# Editing an antibody Fv against a PTS lactose/cellobiose transporter subunit IIA

The target is PTS lactose/cellobiose transporter subunit IIA from Bacillota: MDTYETAFTLILNAGNSKSKSLMAIEEARDFNFDEAVSLIKEAREDLKSAHQTQTELIQGEARGEKSELSLILVHAQDHLTTAMIMIDQAEEFLNIYRLLSKVIKKEDLEG

The starting Fv, with heavy (H:) and light (L:) chains each numbered sequentially: VH: QVQLVQSGAEVKKPGSSVKVSCKASGGLSNIKDISWVRQAPGQGLEWMGGIIPSEGLANYAQKFQGRVTITADESSAYMELSSLRSEDTAVYYCATFGRPTNTYGFAYWGQGTLVTVSS VL: DIQMTQSPSTLSASVGDRVTITCRASQNVYNYLAWYQQKPGKAPNLLIYKASTLQTGVPSRFSGSGSGTEFTLTISSLQPDDLATYYCQQFRRRATFGQGTKVEVK

This is the structural model for those sequences.
């Protein structure tokens, strides 16, 4: 597996996950909680796909296949980590907006 | 919903270069991928490469490595193909997963740009 | 690169027939597979993504199945509007398309 292509795919998958996490926060802000939950679920599935791309490389190293560490692959790991954090944050924002929806109207939040 | 609008048809001589543009309605800030796909007359679809606009990272099909350059700015993606040959005569499409980018399939396509390479 | 091989290359069928198109990948592509319909003079139209998920606005007579290296596009009851060329495409690595399947009416 090409190291550059692996990193490119990881960055793309992580980017898709981050986009869905941000959309989930936007939906939660509008009190559209069912859609927000669905988006968080999809964001987690995108991360699972990114981890699957890496598993083949890691298993190759376990079999004694040489892999080169590259800056682009390290950069891809940063994208995976930040995407994982963004999912956790999106869930906390969902929780916050659920609580807020019990005491305020969404039109008061948006101005 | 994404609209992709490509630059107009071009006629080129062998050995020259062509640069095709693809403008996204609302810009590229929320688009995570743009790919270029070509189709020669009577032939199938051929992926040339793609770019992650926010990263400026491009990935190219092995066949085009060294001849194709894909770039992007805030509103548009560009594909430049150098050392043109007659077999490069084709319709060139840009395409994207769209927003949100959860499809991993090209949901939105530009209208296509005919590039004709003739002596 | 991962090679995608479609069969058949050309398919003749009557309106109302069940049509099946097969796509084989040279390597495991998991579910990173899409199907497209293309009519003459037009850009391709996405039918199926993630092997089996129907794109919004696509008629329910279209369905996709398979995973890994073997995939199938099925049209449960062929309509005149379904006369087109169909392509599979993987996006597990650098994207590649199958060579296409032209569907014709008898």
């Amino acid at each position: 597996m090409d190291t550059y292509e692996t990193a490119f795919t990881l960055i793309l998958n992580a980017g898709n996950s981050k986009s869905k996490s941000l959309m989930a926060i936007e939906e939660a802000r509008d009190f559209n909680f069912d859609e927000a939950v669905s988006l968080i679920k999809e964001a987690r599935e995108d991360l699972k796909s990114a981890h699957q791309t890496q598993t083949e490389l890691i298993q190759g190293e376990a079999r004694g296949e040489k892999s080169e560490l590259s800056l682009i692959l390290v950069h891809a790991q940063d994208h995976l980590t930040t995407a994982m954090i963004m999912i956790d944050q999106a869930e906390e924002f969902l929780n916050i907006y659920r609580l807020l929806s019990k005491v305020i109207k969404k039109e008061d939040l948006e101005g | 919903q994404v609209q992709l609008v490509q630059s107009g048809a071009e006629v080129k001589k062998p050995g020259s270069s062509v640069k095709v543009s693809c403008k996204a309605s609302g810009g590229l800030s929320n688009i995570k991928d743009i790919s270029w796909v070509r189709q020669a007359p009577g032939q199938g679809l051929e992926w040339m490469g793609g770019i992650i606009p926010s990263e400026g990272l491009a990935n190219y099909a092995q066949k085009f490595q060294g001849r194709v350059t894909i770039t992007a700015d805030e509103s548009s993606a560009y594909m430049e193909l150098s050392s043109l040959r007659s077999e490069d005569t084709a319709v060139y499409y840009c395409a994207t997963f769209g927003r949100p980018t959860n499809t991993y399939g090209f949901a939105y396509w530009g209208q296509g740009t005919l590039v004709t390479v003739s002596s | 690169d991962i090679q995608m091989t479609q069969s058949p290359s050309t398919l003749s069928a009557s309106v109302g027939d069940r049509v099946t198109i097969t796509c084989r990948a040279s390597q495991n592509v998991y579910n990173y597979l899409a199907w497209y319909q293309q009519k003459p003079g037009k850009a391709p139209n996405l039918l199926i993504y993630k092997a089996s998920t129907l794109q919004t606005g696509v008629p329910s007579r279209f369905s996709g199945s398979g995973s890994g290296t073997e995939f199938t596009l099925t049209i449960s009851s062929l309509q005149p509007d379904d006369l087109a060329t169909y392509y599979c495409q993987q996006f597990r690595r650098r994207a590649t398309f199958g060579q296409g399947t032209k569907v014709e009416v008898k």

Every structure and outcome here is a model's prediction, and none has been tested at the bench.

## 1. H:Glu55→Phe and L:Arg94→Tyr

H:Glu55→Phe with L:Arg94→Tyr: predicted binding falls far below the reference, initially the starting design. Among the target's residues (written without a prefix), His75 and His79 hydrogen-bond to H:Glu55 in CDR-H2, while Asp2 and Glu5 form salt bridges with L:Arg94 in CDR-L3. Aromatic rings cannot replace those charges, a plausible cause, but the mutant has no reliable pose to inspect.

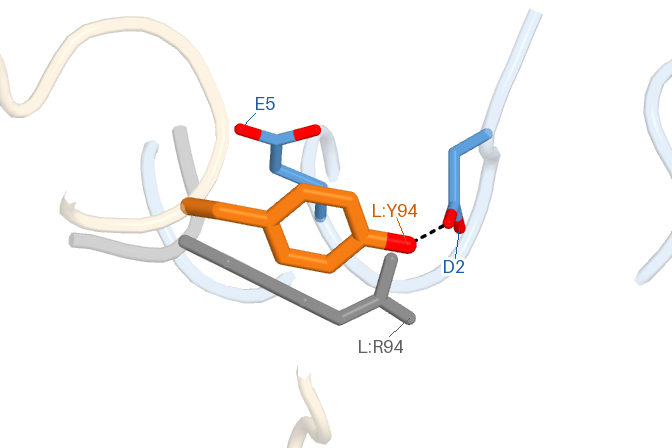
L:Arg94→Tyr near Asp2 and Glu5, with the old side chain gray, the new one orange and target residues blue. Dashes in these pictures mark polar contacts in a single prediction; only those that persist from model to model count as bonds in the text.

## 2. H:Gly50→Arg and H:Glu55→Arg

Checked in silico, H:Gly50→Arg with H:Glu55→Arg looks like a large downgrade. Again the model cannot place the Fv confidently. One edit puts a long side chain where glycine only grazes Phe8, and the other reverses the charge facing the two histidines. Either could be responsible.

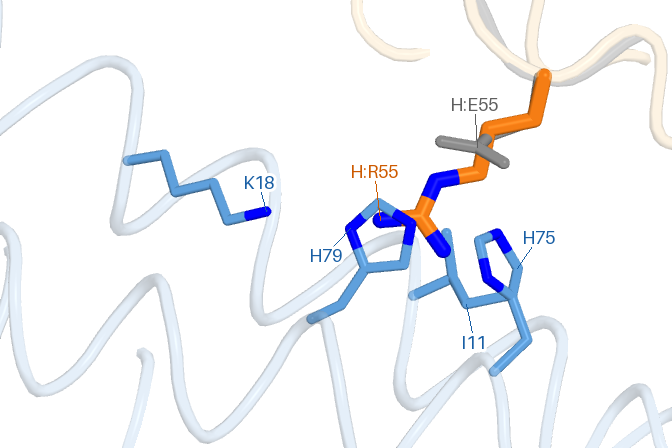
H:Glu55→Arg, laid onto the reference pose, near Ile11, Lys18, His75 and His79.

## 3. H:Leu57→Tyr and L:Tyr30→Leu

Versus the reference, H:Leu57→Tyr with L:Tyr30→Leu is predicted to bind equally well. In CDR-H2, tyrosine keeps leucine's contacts with Phe8 and Ile72, adds Tyr4, Ala7 and Ile11, and hydrogen-bonds to the Tyr4 backbone. L:Leu30 in CDR-L1 keeps Gln52 and adds Ser49. More contacts need not mean a better design, and neither edit is kept.

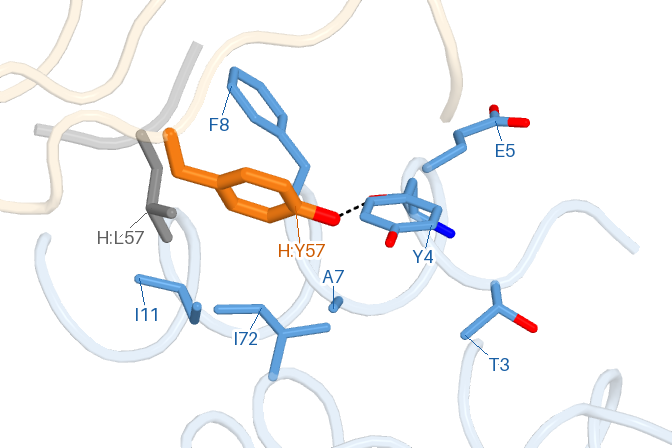
H:Leu57→Tyr among Tyr4, Ala7, Phe8, Ile11 and Ile72.

## 4. H:Ile52→Phe and H:Thr101→His

H:Ile52→Phe with H:Thr101→His: computed binding drops steeply, leaving no trustworthy pose. H:Ile52 in CDR-H2 rests against the hydrophobic Phe8, Ile11 and Leu12, where a ring may be too bulky. H:Thr101 in CDR-H3 hydrogen-bonds to Asn16, so that edit could also matter.

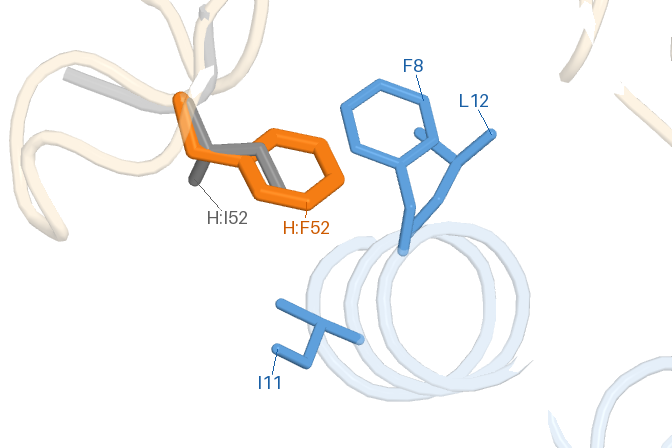
H:Ile52→Phe against Phe8, Ile11 and Leu12.

## 5. H:Leu28→Ile and H:Asn102→Ser

In the model, H:Leu28→Ile with H:Asn102→Ser looks like a wash. Position H:28 in CDR-H1 has no lasting target contact with either residue. In CDR-H3, H:Asn102 lies against Lys20 and hydrogen-bonds to Glu42, whereas the shorter serine only brushes them, suggesting those contacts contribute little here. The reference stands.

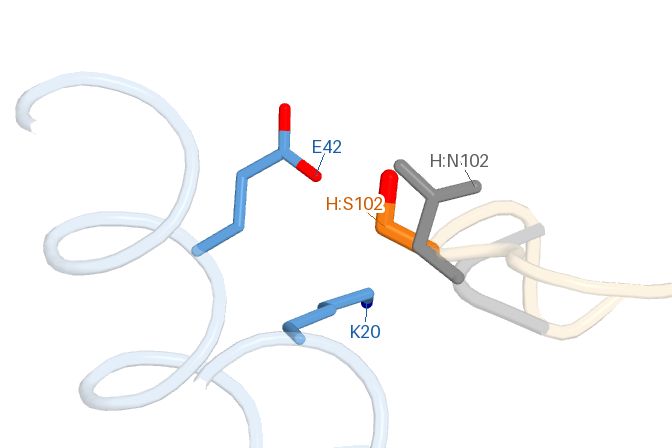
H:Asn102→Ser beside Lys20 and Glu42.

## 6. L:Arg92→Tyr

Against the reference, L:Arg92→Tyr is predicted to bind better. This CDR-L3 position trades a salt bridge with Glu56 for a hydrogen bond to the same residue. Tyrosine is cheaper to pull out of water than arginine, which may help, though the contacts alone do not explain the gain. This mutant becomes the reference.

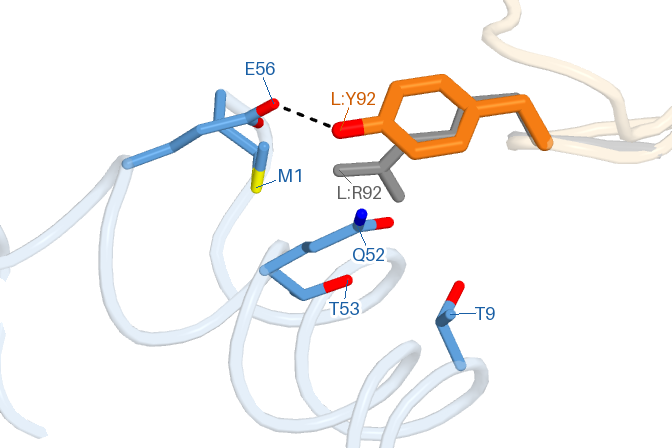
L:Arg92→Tyr near Thr9, Gln52, Thr53 and Glu56.

## 7. H:Thr101→Val and L:Arg94→Asn

H:Thr101→Val with L:Arg94→Asn: predicted binding goes down. H:Thr101 has no steady contact in the current reference, and valine merely skims Lys20. L:Asn94 still hydrogen-bonds to Glu5 but loses the Asp2 salt bridge. Removing a positive charge from this acidic patch is the likelier cause, though it is not tested alone.

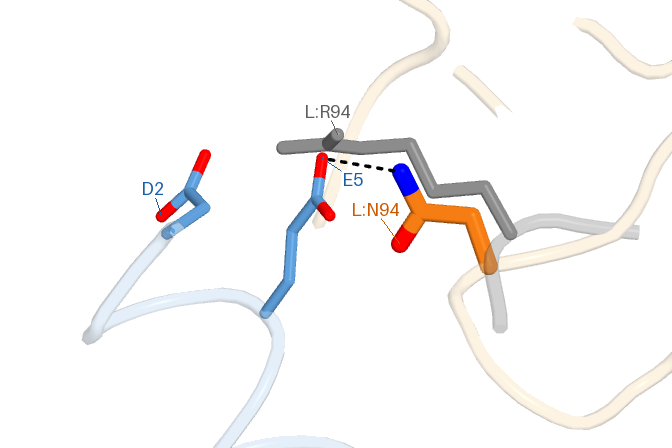
L:Arg94→Asn beside Asp2 and Glu5.

## 8. H:Asp33→Leu and H:Pro100→Arg

Evaluated computationally, H:Asp33→Leu with H:Pro100→Arg looks like an upgrade. In CDR-H1, an aspartate that scarcely reaches Leu12 becomes a leucine packed against both Phe8 and Leu12. In CDR-H3, proline's contacts with Ser19, Lys20 and Met23 give way to arginine salt bridges with Glu35 and Glu42, while H:Arg99 picks up Met23. Each new side chain suits its surroundings, so the credit cannot be divided. Both are carried forward.

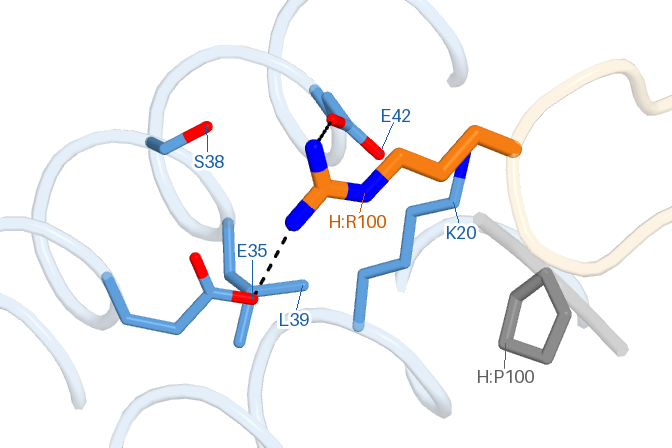
H:Pro100→Arg, with the old binder laid onto the new pose, near Lys20, Glu35, Ser38, Leu39 and Glu42.

## 9. H:Leu57→Trp

Versus the reference, H:Leu57→Trp is expected to bind about as well. Tryptophan keeps Ile72 but exchanges Tyr4 and Phe8 for Ile11 and His75. As with tyrosine, the site seems to accept a larger ring without rewarding it, so leucine stays.

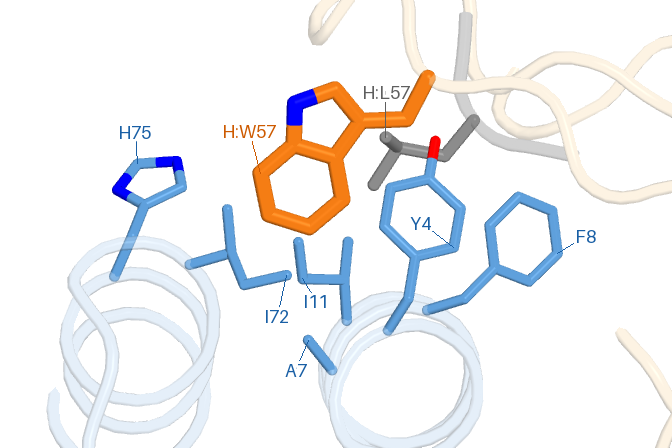
H:Leu57→Trp among Tyr4, Phe8, Ile11, Ile72 and His75.

## 10. H:Asn102→Ser and H:Thr103→Asn

H:Asn102→Ser with H:Thr103→Asn: predicted binding goes up. In CDR-H3, serine keeps asparagine's Asn16 contact and Asp46 hydrogen bond, and adds a bond to Lys20. H:Asn103 touches Leu12 as threonine does, but its amide also hydrogen-bonds to Asn13 and Asn16. The richer polar network probably explains the gain. Serine made no evident difference in mutant 5, but its neighbors have since changed, so it may contribute here. Both edits enter the reference.

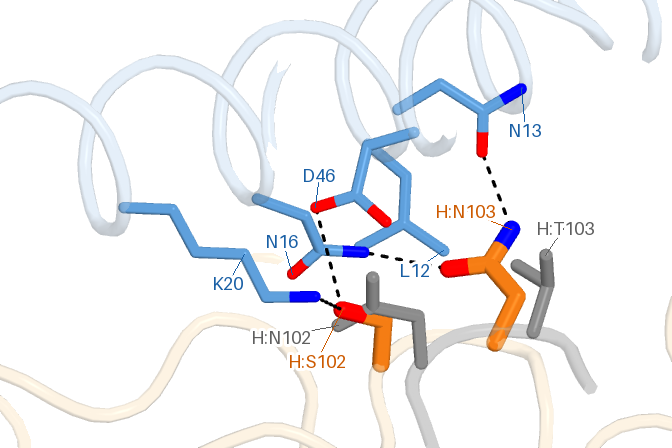
H:Asn102→Ser and H:Thr103→Asn facing Leu12, Asn13, Asn16, Lys20 and Asp46.

## 11. H:Arg100→Thr

Checked in silico, H:Arg100→Thr looks like a downgrade. Arginine pairs with Glu35 and Glu42, hydrogen-bonds to Ser38, lies along Leu39 and bonds to Lys20 through its backbone. Short, neutral threonine holds none of these. H:Arg99 gains a salt bridge with Glu35, apparently too little to compensate.

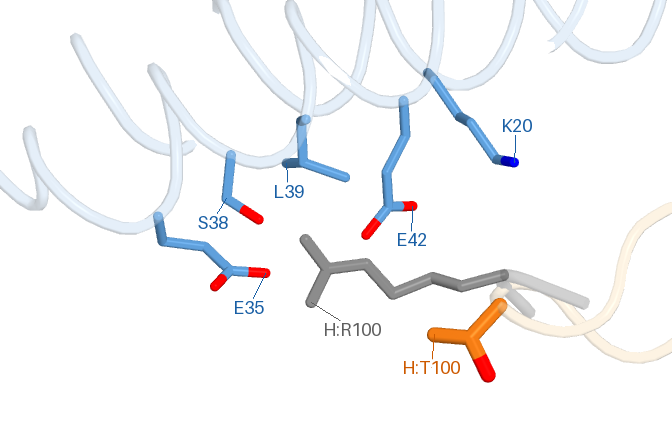
H:Arg100→Thr near Lys20, Glu35, Ser38, Leu39 and Glu42.

## 12. H:Gly50→Ile and H:Leu57→Arg

Compared with the reference, H:Gly50→Ile with H:Leu57→Arg is predicted to bind worse. Isoleucine packs against Phe8, but H:Leu33 loses that residue and H:Ile52 loses Ile11, as if the added bulk displaces them. H:Arg57 keeps Phe8 and Ile72, drops Tyr4 and brings a charge into a hydrophobic patch. Either edit could be costly.

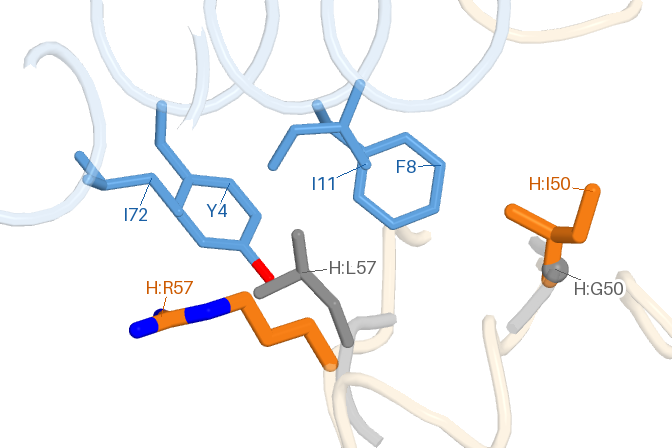
H:Gly50→Ile and H:Leu57→Arg around Tyr4, Phe8, Ile11 and Ile72.

## 13. L:Tyr30→Phe and L:Tyr32→Ile

L:Tyr30→Phe with L:Tyr32→Ile: modelled binding stays flat. Phenylalanine preserves the Gln52 contact, while isoleucine loses the hydrogen bond to the Ser49 backbone and hardly touches that residue. CDR-L1 therefore appears forgiving. The reference keeps both tyrosines.

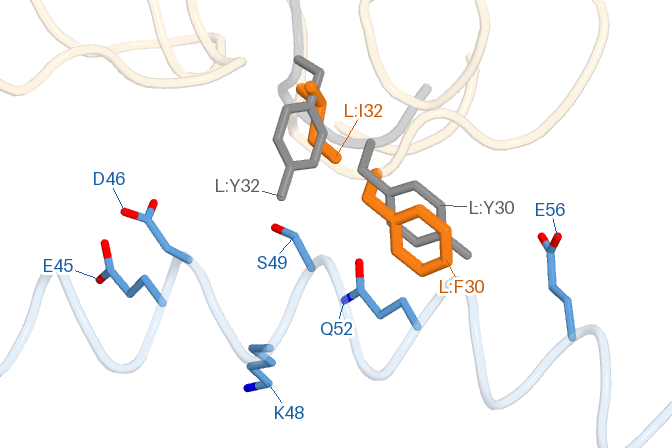
L:Tyr30→Phe and L:Tyr32→Ile near Glu45, Lys48, Ser49 and Gln52.

## 14. H:Asn59→Glu and L:Tyr92→Arg

In the model, H:Asn59→Glu with L:Tyr92→Arg looks like a step down. H:Glu59 in CDR-H2 keeps the Phe8 contact but sits close to Glu5, where like charges should repel. L:Tyr92 now only grazes the target, and the restored arginine does not recover its Glu56 salt bridge. Since this reverses the edit favored in mutant 6, both changes may hurt.

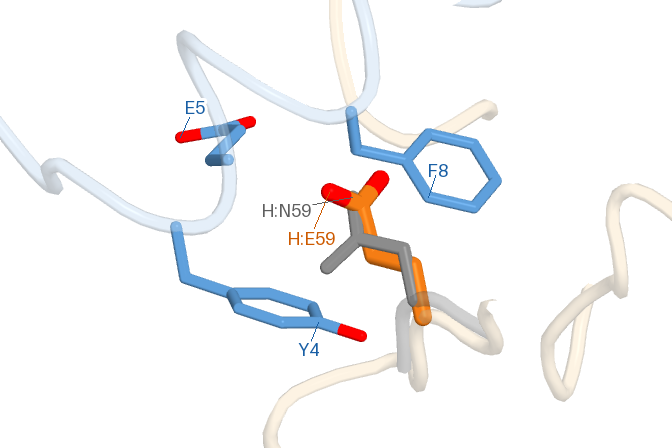
H:Asn59→Glu beside Tyr4, Glu5 and Phe8.

## 15. H:Arg100→Phe

Versus the reference, H:Arg100→Phe is predicted to bind worse. The ring retains Leu39 but loses both salt bridges and the hydrogen bonds to Ser38 and Lys20. H:Ser102 also lets go of Asp46. Together with the threonine result, this suggests the site needs charge as well as reach.

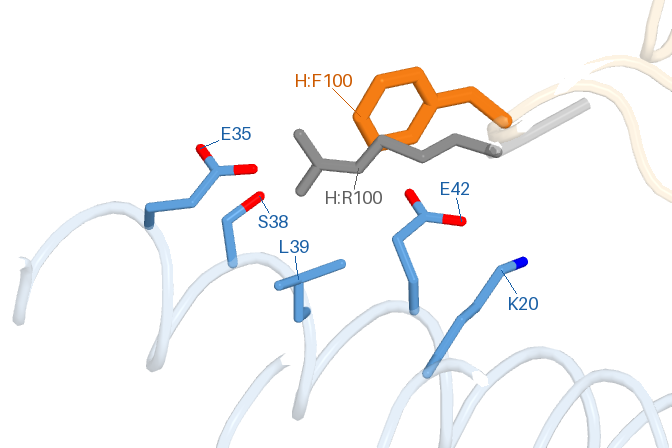
H:Arg100→Phe near Lys20, Glu35, Ser38, Leu39 and Glu42.

## 16. H:Arg100→Gly and H:Ser102→Asn

H:Arg100→Gly with H:Ser102→Asn: predicted binding falls sharply. Glycine keeps none of arginine's contacts and may loosen the loop. Asparagine still touches Asn16 but lacks serine's bonds to Lys20 and Asp46, and the salt bridge from L:Lys50 to Glu45 disappears too. Weakening two nearby anchors together may explain the size of the drop.

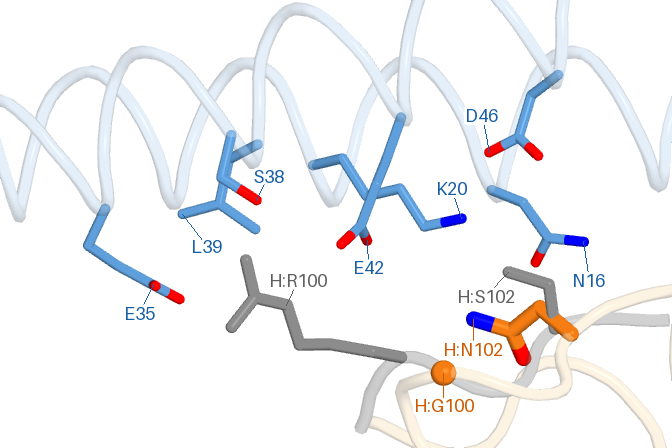
H:Arg100→Gly and H:Ser102→Asn near Asn16, Lys20, Glu35, Glu42 and Asp46.

## 17. H:Gly50→Ser and H:Ser102→Tyr

Evaluated computationally, H:Gly50→Ser with H:Ser102→Tyr looks like a downgrade. H:Ser50 touches Phe8 as lightly as glycine does. H:Tyr102 lies against Gly15 and Asn16 but forfeits the bonds to Lys20 and Asp46. That loss is the more visible explanation, although the edits are not separated.

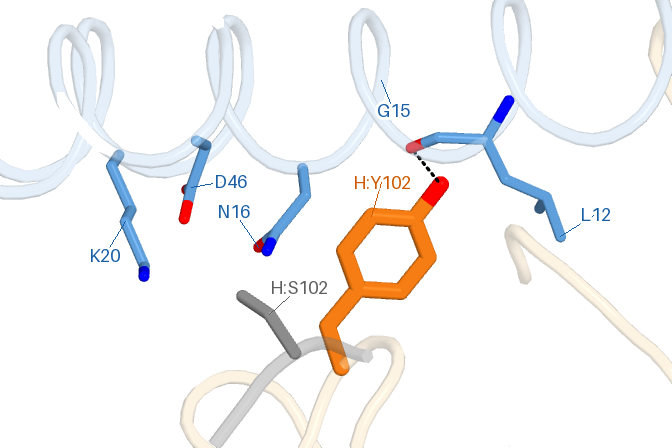
H:Ser102→Tyr among Leu12, Gly15, Asn16, Lys20 and Asp46.

## 18. H:Ala58→Phe and H:Asn103→Leu

Against the reference, H:Ala58→Phe with H:Asn103→Leu is expected to bind worse. Position H:58 in CDR-H2 bonds to Tyr4 through its backbone, which phenylalanine preserves. H:Leu103 contacts Leu12, Asn13, Asn16 and Asp46 but cannot make asparagine's hydrogen bonds. Covering polar groups without giving them partners is a probable cost.

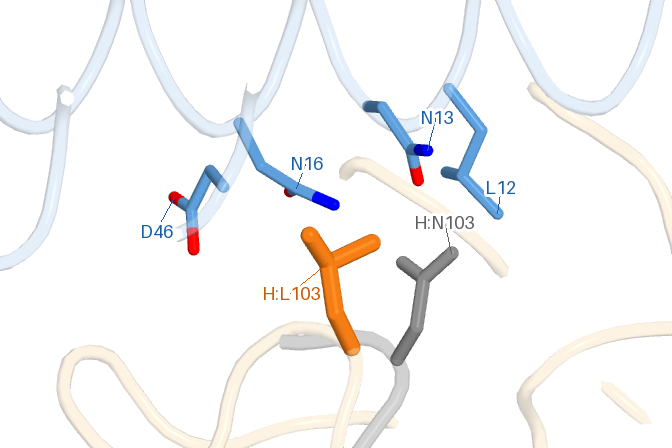
H:Asn103→Leu among Leu12, Asn13, Asn16 and Asp46.

## What this target wants

The best design is mutant 10, which carries H:Asp33→Leu, H:Pro100→Arg, H:Asn102→Ser, H:Thr103→Asn and L:Arg92→Tyr. It has a confidently modelled interface and is predicted to bind far better than the starting Fv.

Its sequence: VH: QVQLVQSGAEVKKPGSSVKVSCKASGGLSNIKLISWVRQAPGQGLEWMGGIIPSEGLANYAQKFQGRVTITADESSAYMELSSLRSEDTAVYYCATFGRRTSNYGFAYWGQGTLVTVSS VL: DIQMTQSPSTLSASVGDRVTITCRASQNVYNYLAWYQQKPGKAPNLLIYKASTLQTGVPSRFSGSGSGTEFTLTISSLQPDDLATYYCQQFYRRATFGQGTKVEVK

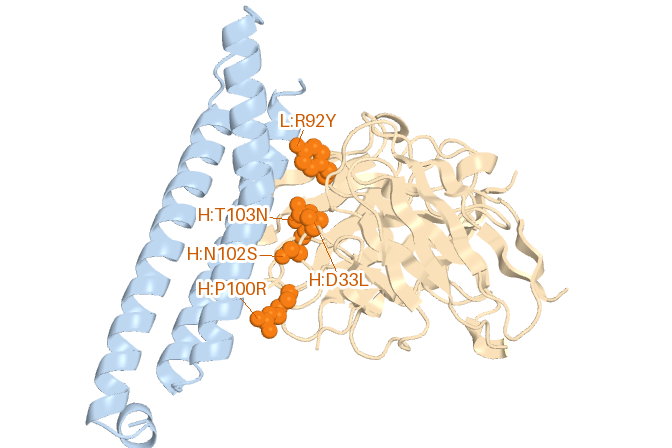
The final complex, with the target pale blue, the binder pale orange and side chains that differ from the start as orange spheres.

The predictions favor aliphatic side chains at H:33, H:52 and H:57 over the helical patch around the target's Phe8, Ile11, Leu12 and Ile72. Rings are tolerated at H:57 without benefit. Glycine is the safest choice at H:50, although that position is only ever edited alongside another.

In CDR-H3, they favor arginine at H:100, facing Glu35 and Glu42, the preference best supported by single edits. Small hydrogen-bonding residues, H:Ser102 and H:Asn103, suit the polar surface of Asn13, Asn16, Lys20 and Asp46.

Elsewhere, paired edits argue for keeping H:Glu55 against His75 and His79, and L:Arg94 against Asp2 and Glu5. Tyrosine is preferred to arginine at L:92 despite its light final contact, while L:30 and L:32 allow some latitude.

The predictions advise against removing those charged anchors, placing an acid near Glu5, crowding Phe8, or trading CDR-H3's hydrogen bonds for hydrophobic bulk.